User: An arginine on the target's strands sits right against the light-chain loops of this antibody Fv. What are the sequences, and what surrounds it?

Advisor: The target is a DUF3224 domain-containing protein from Nitrospirota, possibly just one domain of it.

Target: MRFRRSIVPTVFLLVMSMGLFYEAEAKTVAAGHATVSWKGQGVIDDLGDGYRAFSGTITGTLLVKHLPEGSAPAQIHAGKIDCQAVFRISETNEERHTALCIVRAHEGKDLAYGEMRCAGKKHECKGEFTWVWGRGGFKGITGTTPYVGGIFIEDQKEGRIYGSAHWPEMTYSLP

Starting Fv: VH: EVQLVESGGGLVQPGGSLRLSCAASGFTVSNYQMHWVRQAPGKGLEWVGLIWPKYDFTIYDPKFQDRATISADNSKNTAYLQMNSLRAEDTAVYYCARLTEDFTLYWGQGTLVTVSS VL: DIQMTQSPSSLSASVGDRVTITCRASRDIDGDVNWYQQKPGKAPKVLIYYADSLEEGVPSRFSGSGSGTDYTLTISSLQPEDFATYYCLQNYLSLWTFGQGTKVEIK

Numbering is sequential along each chain. H: and L: mark the heavy and light chains, and unprefixed residues are the target's. The arginine is Arg117, salt-bridged to L:Asp32. Beyond it, CDR-H2 covers Ile102, Tyr113 and Trp133, and CDR-H3 lies over Val86 and Leu100. All structures and outcomes here are computed, so each verdict reflects a modelled interface rather than an experiment. Each variant is compared with the template, the best design so far.

User: What does H:Q33V do?

Advisor: It is predicted to weaken binding greatly. H:Gln33 in CDR-H1 only grazes Leu100 and Tyr113, yet with valine the complex has no reliable placement. Such light contacts don't explain the loss; glutamine may help support the neighbouring loops.

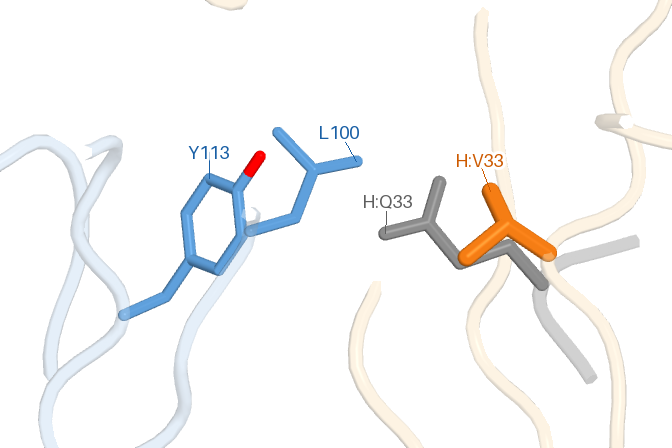
H:Q33V near Leu100 and Tyr113, with the old side chain gray, the new one orange and target residues blue. Throughout, dashed lines are the polar contacts of just the one model drawn; the discussion ignores those that don't recur across predictions.

User: And H:D56S/L:L93I?

Advisor: Predicted binding is reduced. In CDR-H2, H:Asp56 has a backbone hydrogen bond with Arg135, whereas serine merely brushes Arg135 and Trp133. H:Tyr55 also leaves Arg104. In CDR-L3, isoleucine rests on Thr130 as leucine does. The heavy-chain swap looks the likelier cause, though this pair cannot establish that.

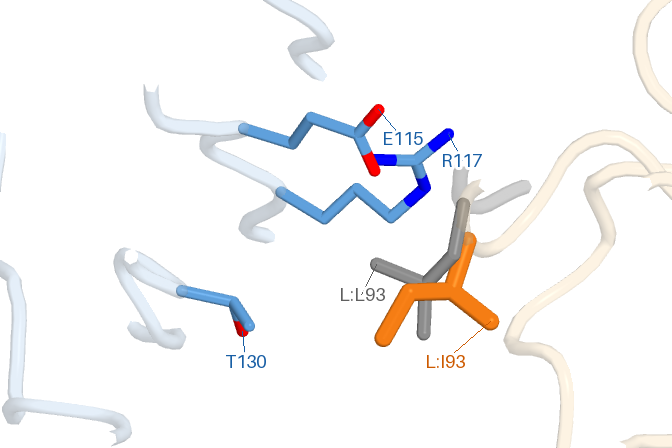
L:L93I with Glu115, Arg117 and Thr130.

User: What about H:Y55H/L:L93T?

Advisor: The modelled interface deteriorates sharply. H:Tyr55 in CDR-H2 lies against Asp82, Ile102, Arg104 and Leu111, and hydrogen-bonds to Asp82 and, through the backbone, Arg135. L:Leu93 covers Thr130. Both replacements are smaller and more polar, which may cost nonpolar packing, but no dependable pose emerges to show which matters.

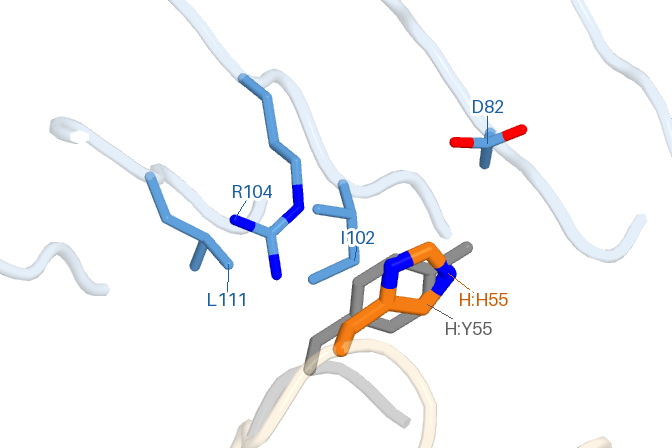
H:Y55H beside Asp82, Ile102, Arg104 and Leu111.

User: How does L:G31D fare?

Advisor: Predicted affinity increases, and this variant becomes the template. L:Gly31 in CDR-L1 hardly reaches Arg96, while aspartate lies against it and forms a salt bridge. An acid plausibly suits this arginine-rich edge. Nearby, L:Asp30 meets Arg117, L:Ser94 hydrogen-bonds to Tyr113 and L:Leu93 gains a backbone bond with Glu115. These come despite lost contacts between H:Tyr55 and Arg104, H:Ile59 and Tyr113, and L:Asn91 and Arg117.

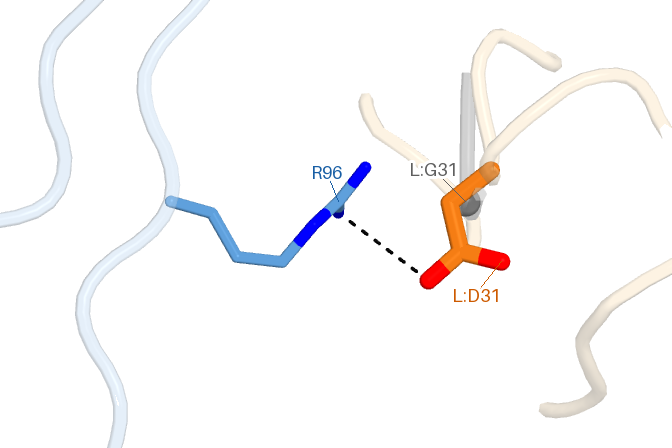
L:G31D and Arg96.

User: What happens with L:D32H/L:N91A?

Advisor: Predicted binding falls steeply. Histidine at CDR-L1 position 32 still touches and hydrogen-bonds to Arg117, but the aspartate's salt bridge is gone. L:Asn91 in CDR-L3 only skims Glu115 and Arg117, and alanine skims just the latter. CDR-H2 also loses contacts with Leu111, Tyr113 and Arg135. Losing the charge pair is a reasonable explanation, although the alanine may contribute.

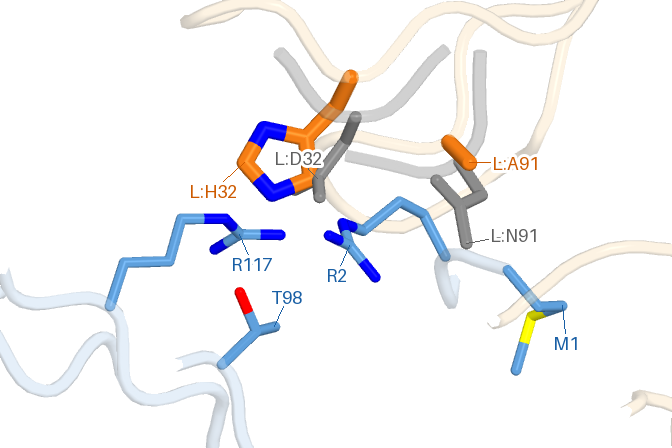
L:D32H/L:N91A near Thr98 and Arg117.

User: And H:Y55M/L:S94H?

Advisor: This pair is predicted to weaken binding severely. In the template, H:Tyr55 sits on Ile102 and Leu111, and L:Ser94 in CDR-L3 hydrogen-bonds to Tyr113 and Glu115. The variant yields no trustworthy pose. Methionine lacks the flat ring, and histidine may be too bulky for the serine's place, but their effects cannot be separated.

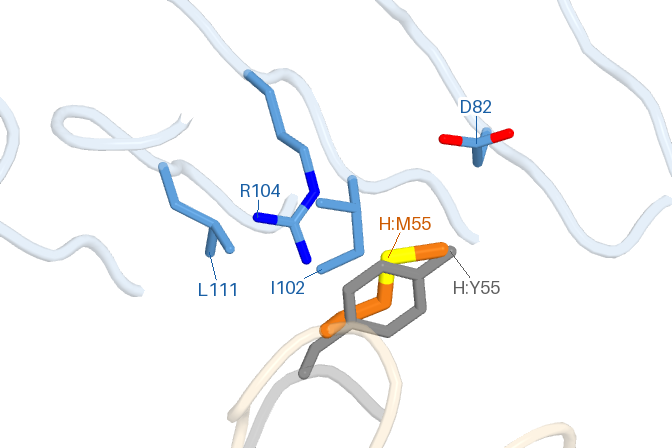
H:Y55M among Asp82, Ile102, Arg104 and Leu111.

User: What comes of H:E101K?

Advisor: The modelled interface improves, so the lysine joins L:Asp31 in the template. H:Glu101 in CDR-H3 makes only glancing contact with Ser55, Ala85 and Val86. Lysine settles against Ser55 and forms a salt bridge with Asp45, while H:Asp56 recovers its backbone bond with Arg135. A positive side chain probably fits better than a negative one near Asp45.

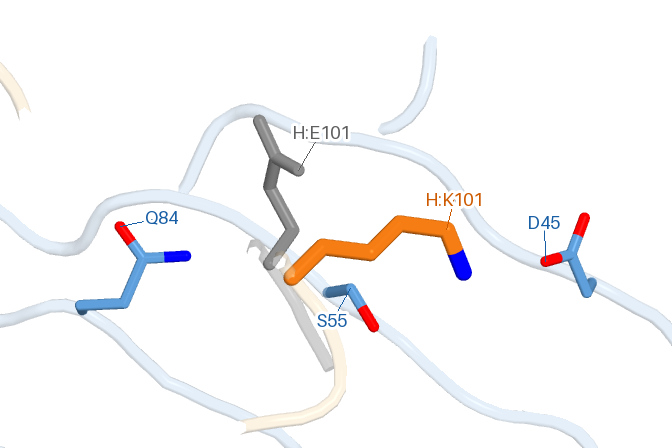
H:E101K with Asp45, Ser55 and Gln84.

User: How about H:Y55V/L:Y50Q?

Advisor: Predicted affinity decreases markedly. Valine keeps the tyrosine's contact with Ile102 and touches Arg104, but leaves Asp82. In CDR-L2, L:Tyr50 lies against Arg88, whereas glutamine finds no lasting partner. L:Asp30 also loses Arg117. Aromatic faces pack well on both aliphatic side chains and arginines, so removing either ring could be responsible.

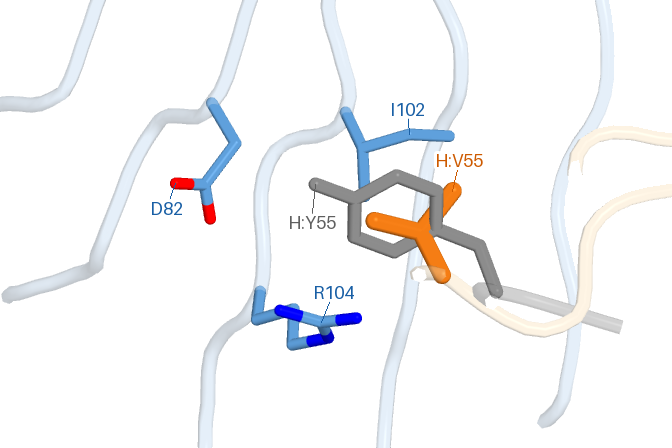
H:Y55V near Asp82, Ile102 and Arg104.

User: What does L:R27K change?

Advisor: Predicted binding is essentially unchanged, and the template keeps its arginine. Neither side chain at this CDR-L1 position has a steady hold on the target, and the charge is conserved. The backbone bond between H:Asp56 and Arg135 drops out without evident cost.

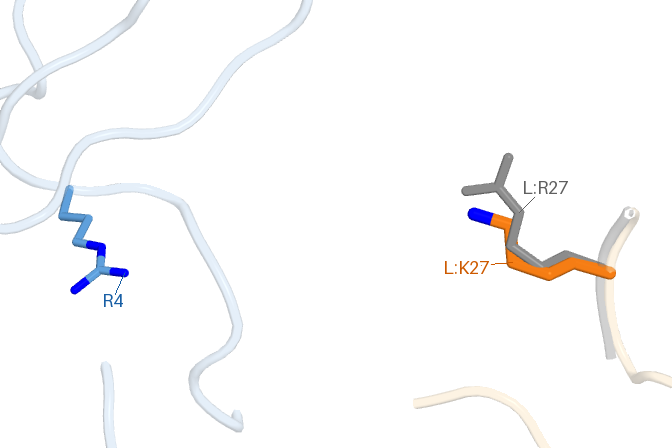
L:R27K with the target's Arg4.

User: And L:R27Y/L:Y92L?

Advisor: The modelled interface deteriorates badly. Position 27 still has no consistent target contact. In CDR-L3, leucine touches Arg117 as L:Tyr92 does, but it cannot offer an aromatic face to the arginine. L:Ser94 loses its hydrogen bond to Tyr113, while H:Thr100 gains a backbone bond with Gln84. The missing ring is the more obvious suspect, although tyrosine at 27 is never tested alone.

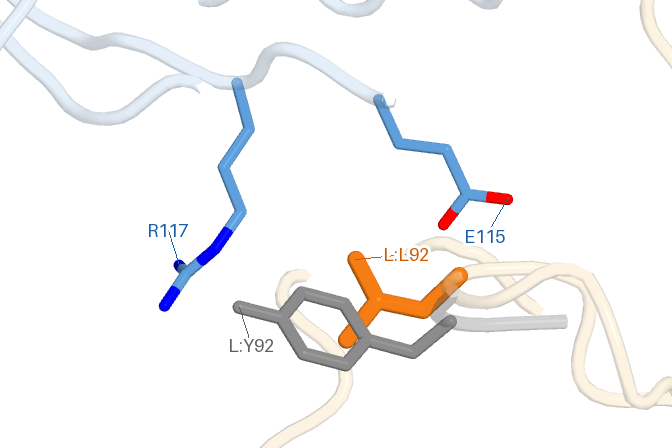
L:Y92L beside Glu115 and Arg117.

User: What about H:Y55F/H:F57M?

Advisor: Together they are predicted to strengthen binding, and both enter the template. H:Tyr55 touches Asp82 and Ile102, whereas phenylalanine lies across Ile102, Arg104 and Leu111. Methionine at 57, also in CDR-H2, keeps the old ring's contacts with Tyr113 and Trp133 but gives up Ile102. L:Asn91 regains its backbone bond with Arg117, and H:Asp56 loses its bond with Arg135.

Neither swap can take sole credit. Still, the histidine, methionine and valine variants at 55 all rank far lower, each with a second swap. That pattern suggests a six-membered ring matters here and the hydroxyl is dispensable.

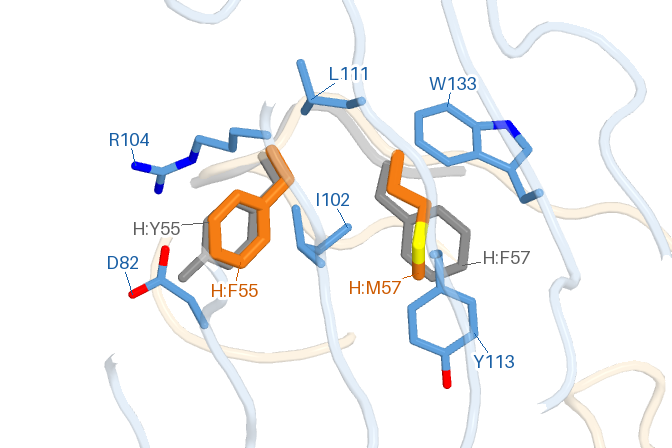
H:Y55F/H:F57M with Asp82, Ile102, Arg104, Leu111, Tyr113 and Trp133.

User: What does L:L93I do alone?

Advisor: It leaves predicted affinity about the same, so leucine stays. Both side chains rest on Thr130, which seems to accept either shape. This points to H:D56S as the problem in the earlier pair, though the template has changed since then.

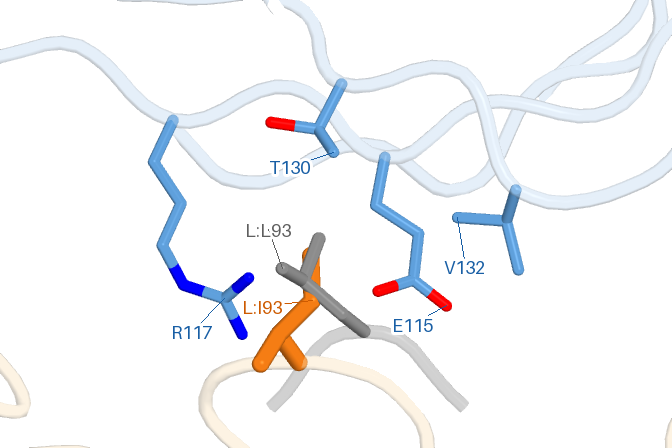
L:L93I near Glu115, Arg117, Thr130 and Val132.

User: And L:D32W?

Advisor: Predicted binding is reduced. Tryptophan lies against Thr98 but gives up the salt bridge to Arg117. Added bulk apparently does not make up for the charge. Both variants lacking this aspartate fall behind, and here the swap stands alone.

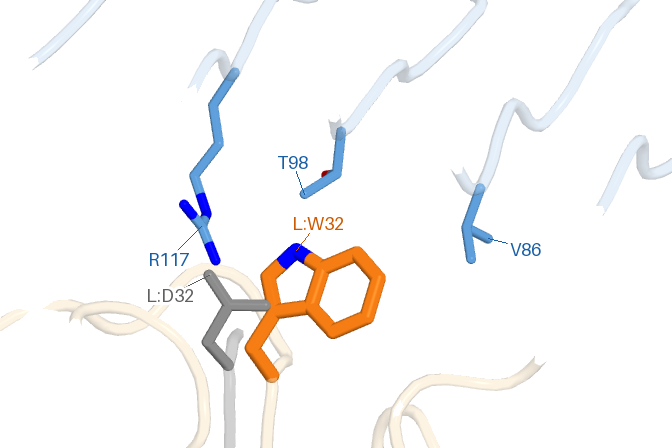
L:D32W with Val86, Thr98 and Arg117.

User: How does H:F103K turn out?

Advisor: Predicted affinity decreases. H:Phe103 in CDR-H3 spreads over Gln84, Ala85, Val86, Thr98 and Leu100, and lysine retains only Leu100. It forms a salt bridge with Glu115, but brings its positive charge close to Arg117. L:Ser94 loses its hydrogen bonds with Glu115, and L:Asn91 its backbone bond with Arg117. The new charge pair seems a poor trade for broad packing and those bonds.

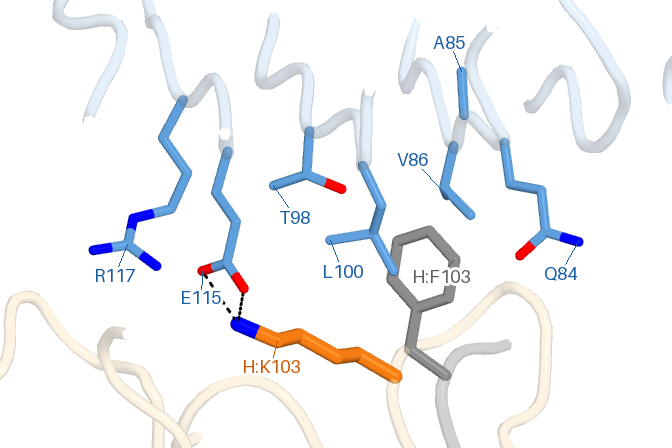
H:F103K among Gln84, Ala85, Val86, Thr98, Leu100, Glu115 and Arg117.

User: Which design is best overall?

Advisor: The template carrying H:Y55F/H:F57M/H:E101K/L:G31D. Its predicted binding is greatly improved over the start, and its interface is modelled with confidence.

Final Fv: VH: EVQLVESGGGLVQPGGSLRLSCAASGFTVSNYQMHWVRQAPGKGLEWVGLIWPKFDMTIYDPKFQDRATISADNSKNTAYLQMNSLRAEDTAVYYCARLTKDFTLYWGQGTLVTVSS VL: DIQMTQSPSSLSASVGDRVTITCRASRDIDDDVNWYQQKPGKAPKVLIYYADSLEEGVPSRFSGSGSGTDYTLTISSLQPEDFATYYCLQNYLSLWTFGQGTKVEIK

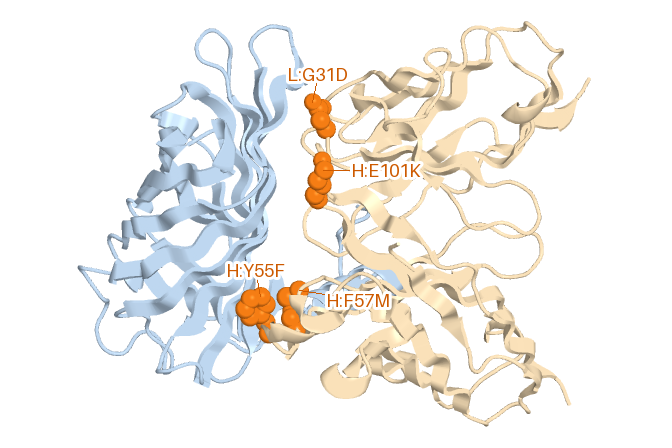
The whole final complex, with the target pale blue, the binder pale orange and the side chains that differ from the start as orange spheres.

User: So what does this target want from a binder?

Advisor: The predictions favor nonpolar packing from the heavy chain and acids facing the arginines from the light chain. H:Phe103 covers the patch around Val86 and Leu100. In CDR-H2, H:Trp52, H:Phe55 and H:Met57 together cover Ile102, Leu111, Tyr113 and Trp133.

L:Asp32 pairs with Arg117. Aspartate is also favored at L:31, and lysine at H:101, though their salt bridges shift: in the final model L:Asp30 pairs with Arg96, and H:Lys101 retains only its packing on Ser55. With less certainty, since their swaps come in pairs, the predictions support tyrosines at L:50 and L:92 against Arg88 and Arg117, and a small hydrogen-bonding serine at L:94 for Glu115.

Conservative swaps at L:27 and L:93 appear tolerated. The changes to avoid are removing the acid at L:32, putting lysine at H:103, replacing H:Gln33 with valine and, probably, giving up the six-membered ring at H:55.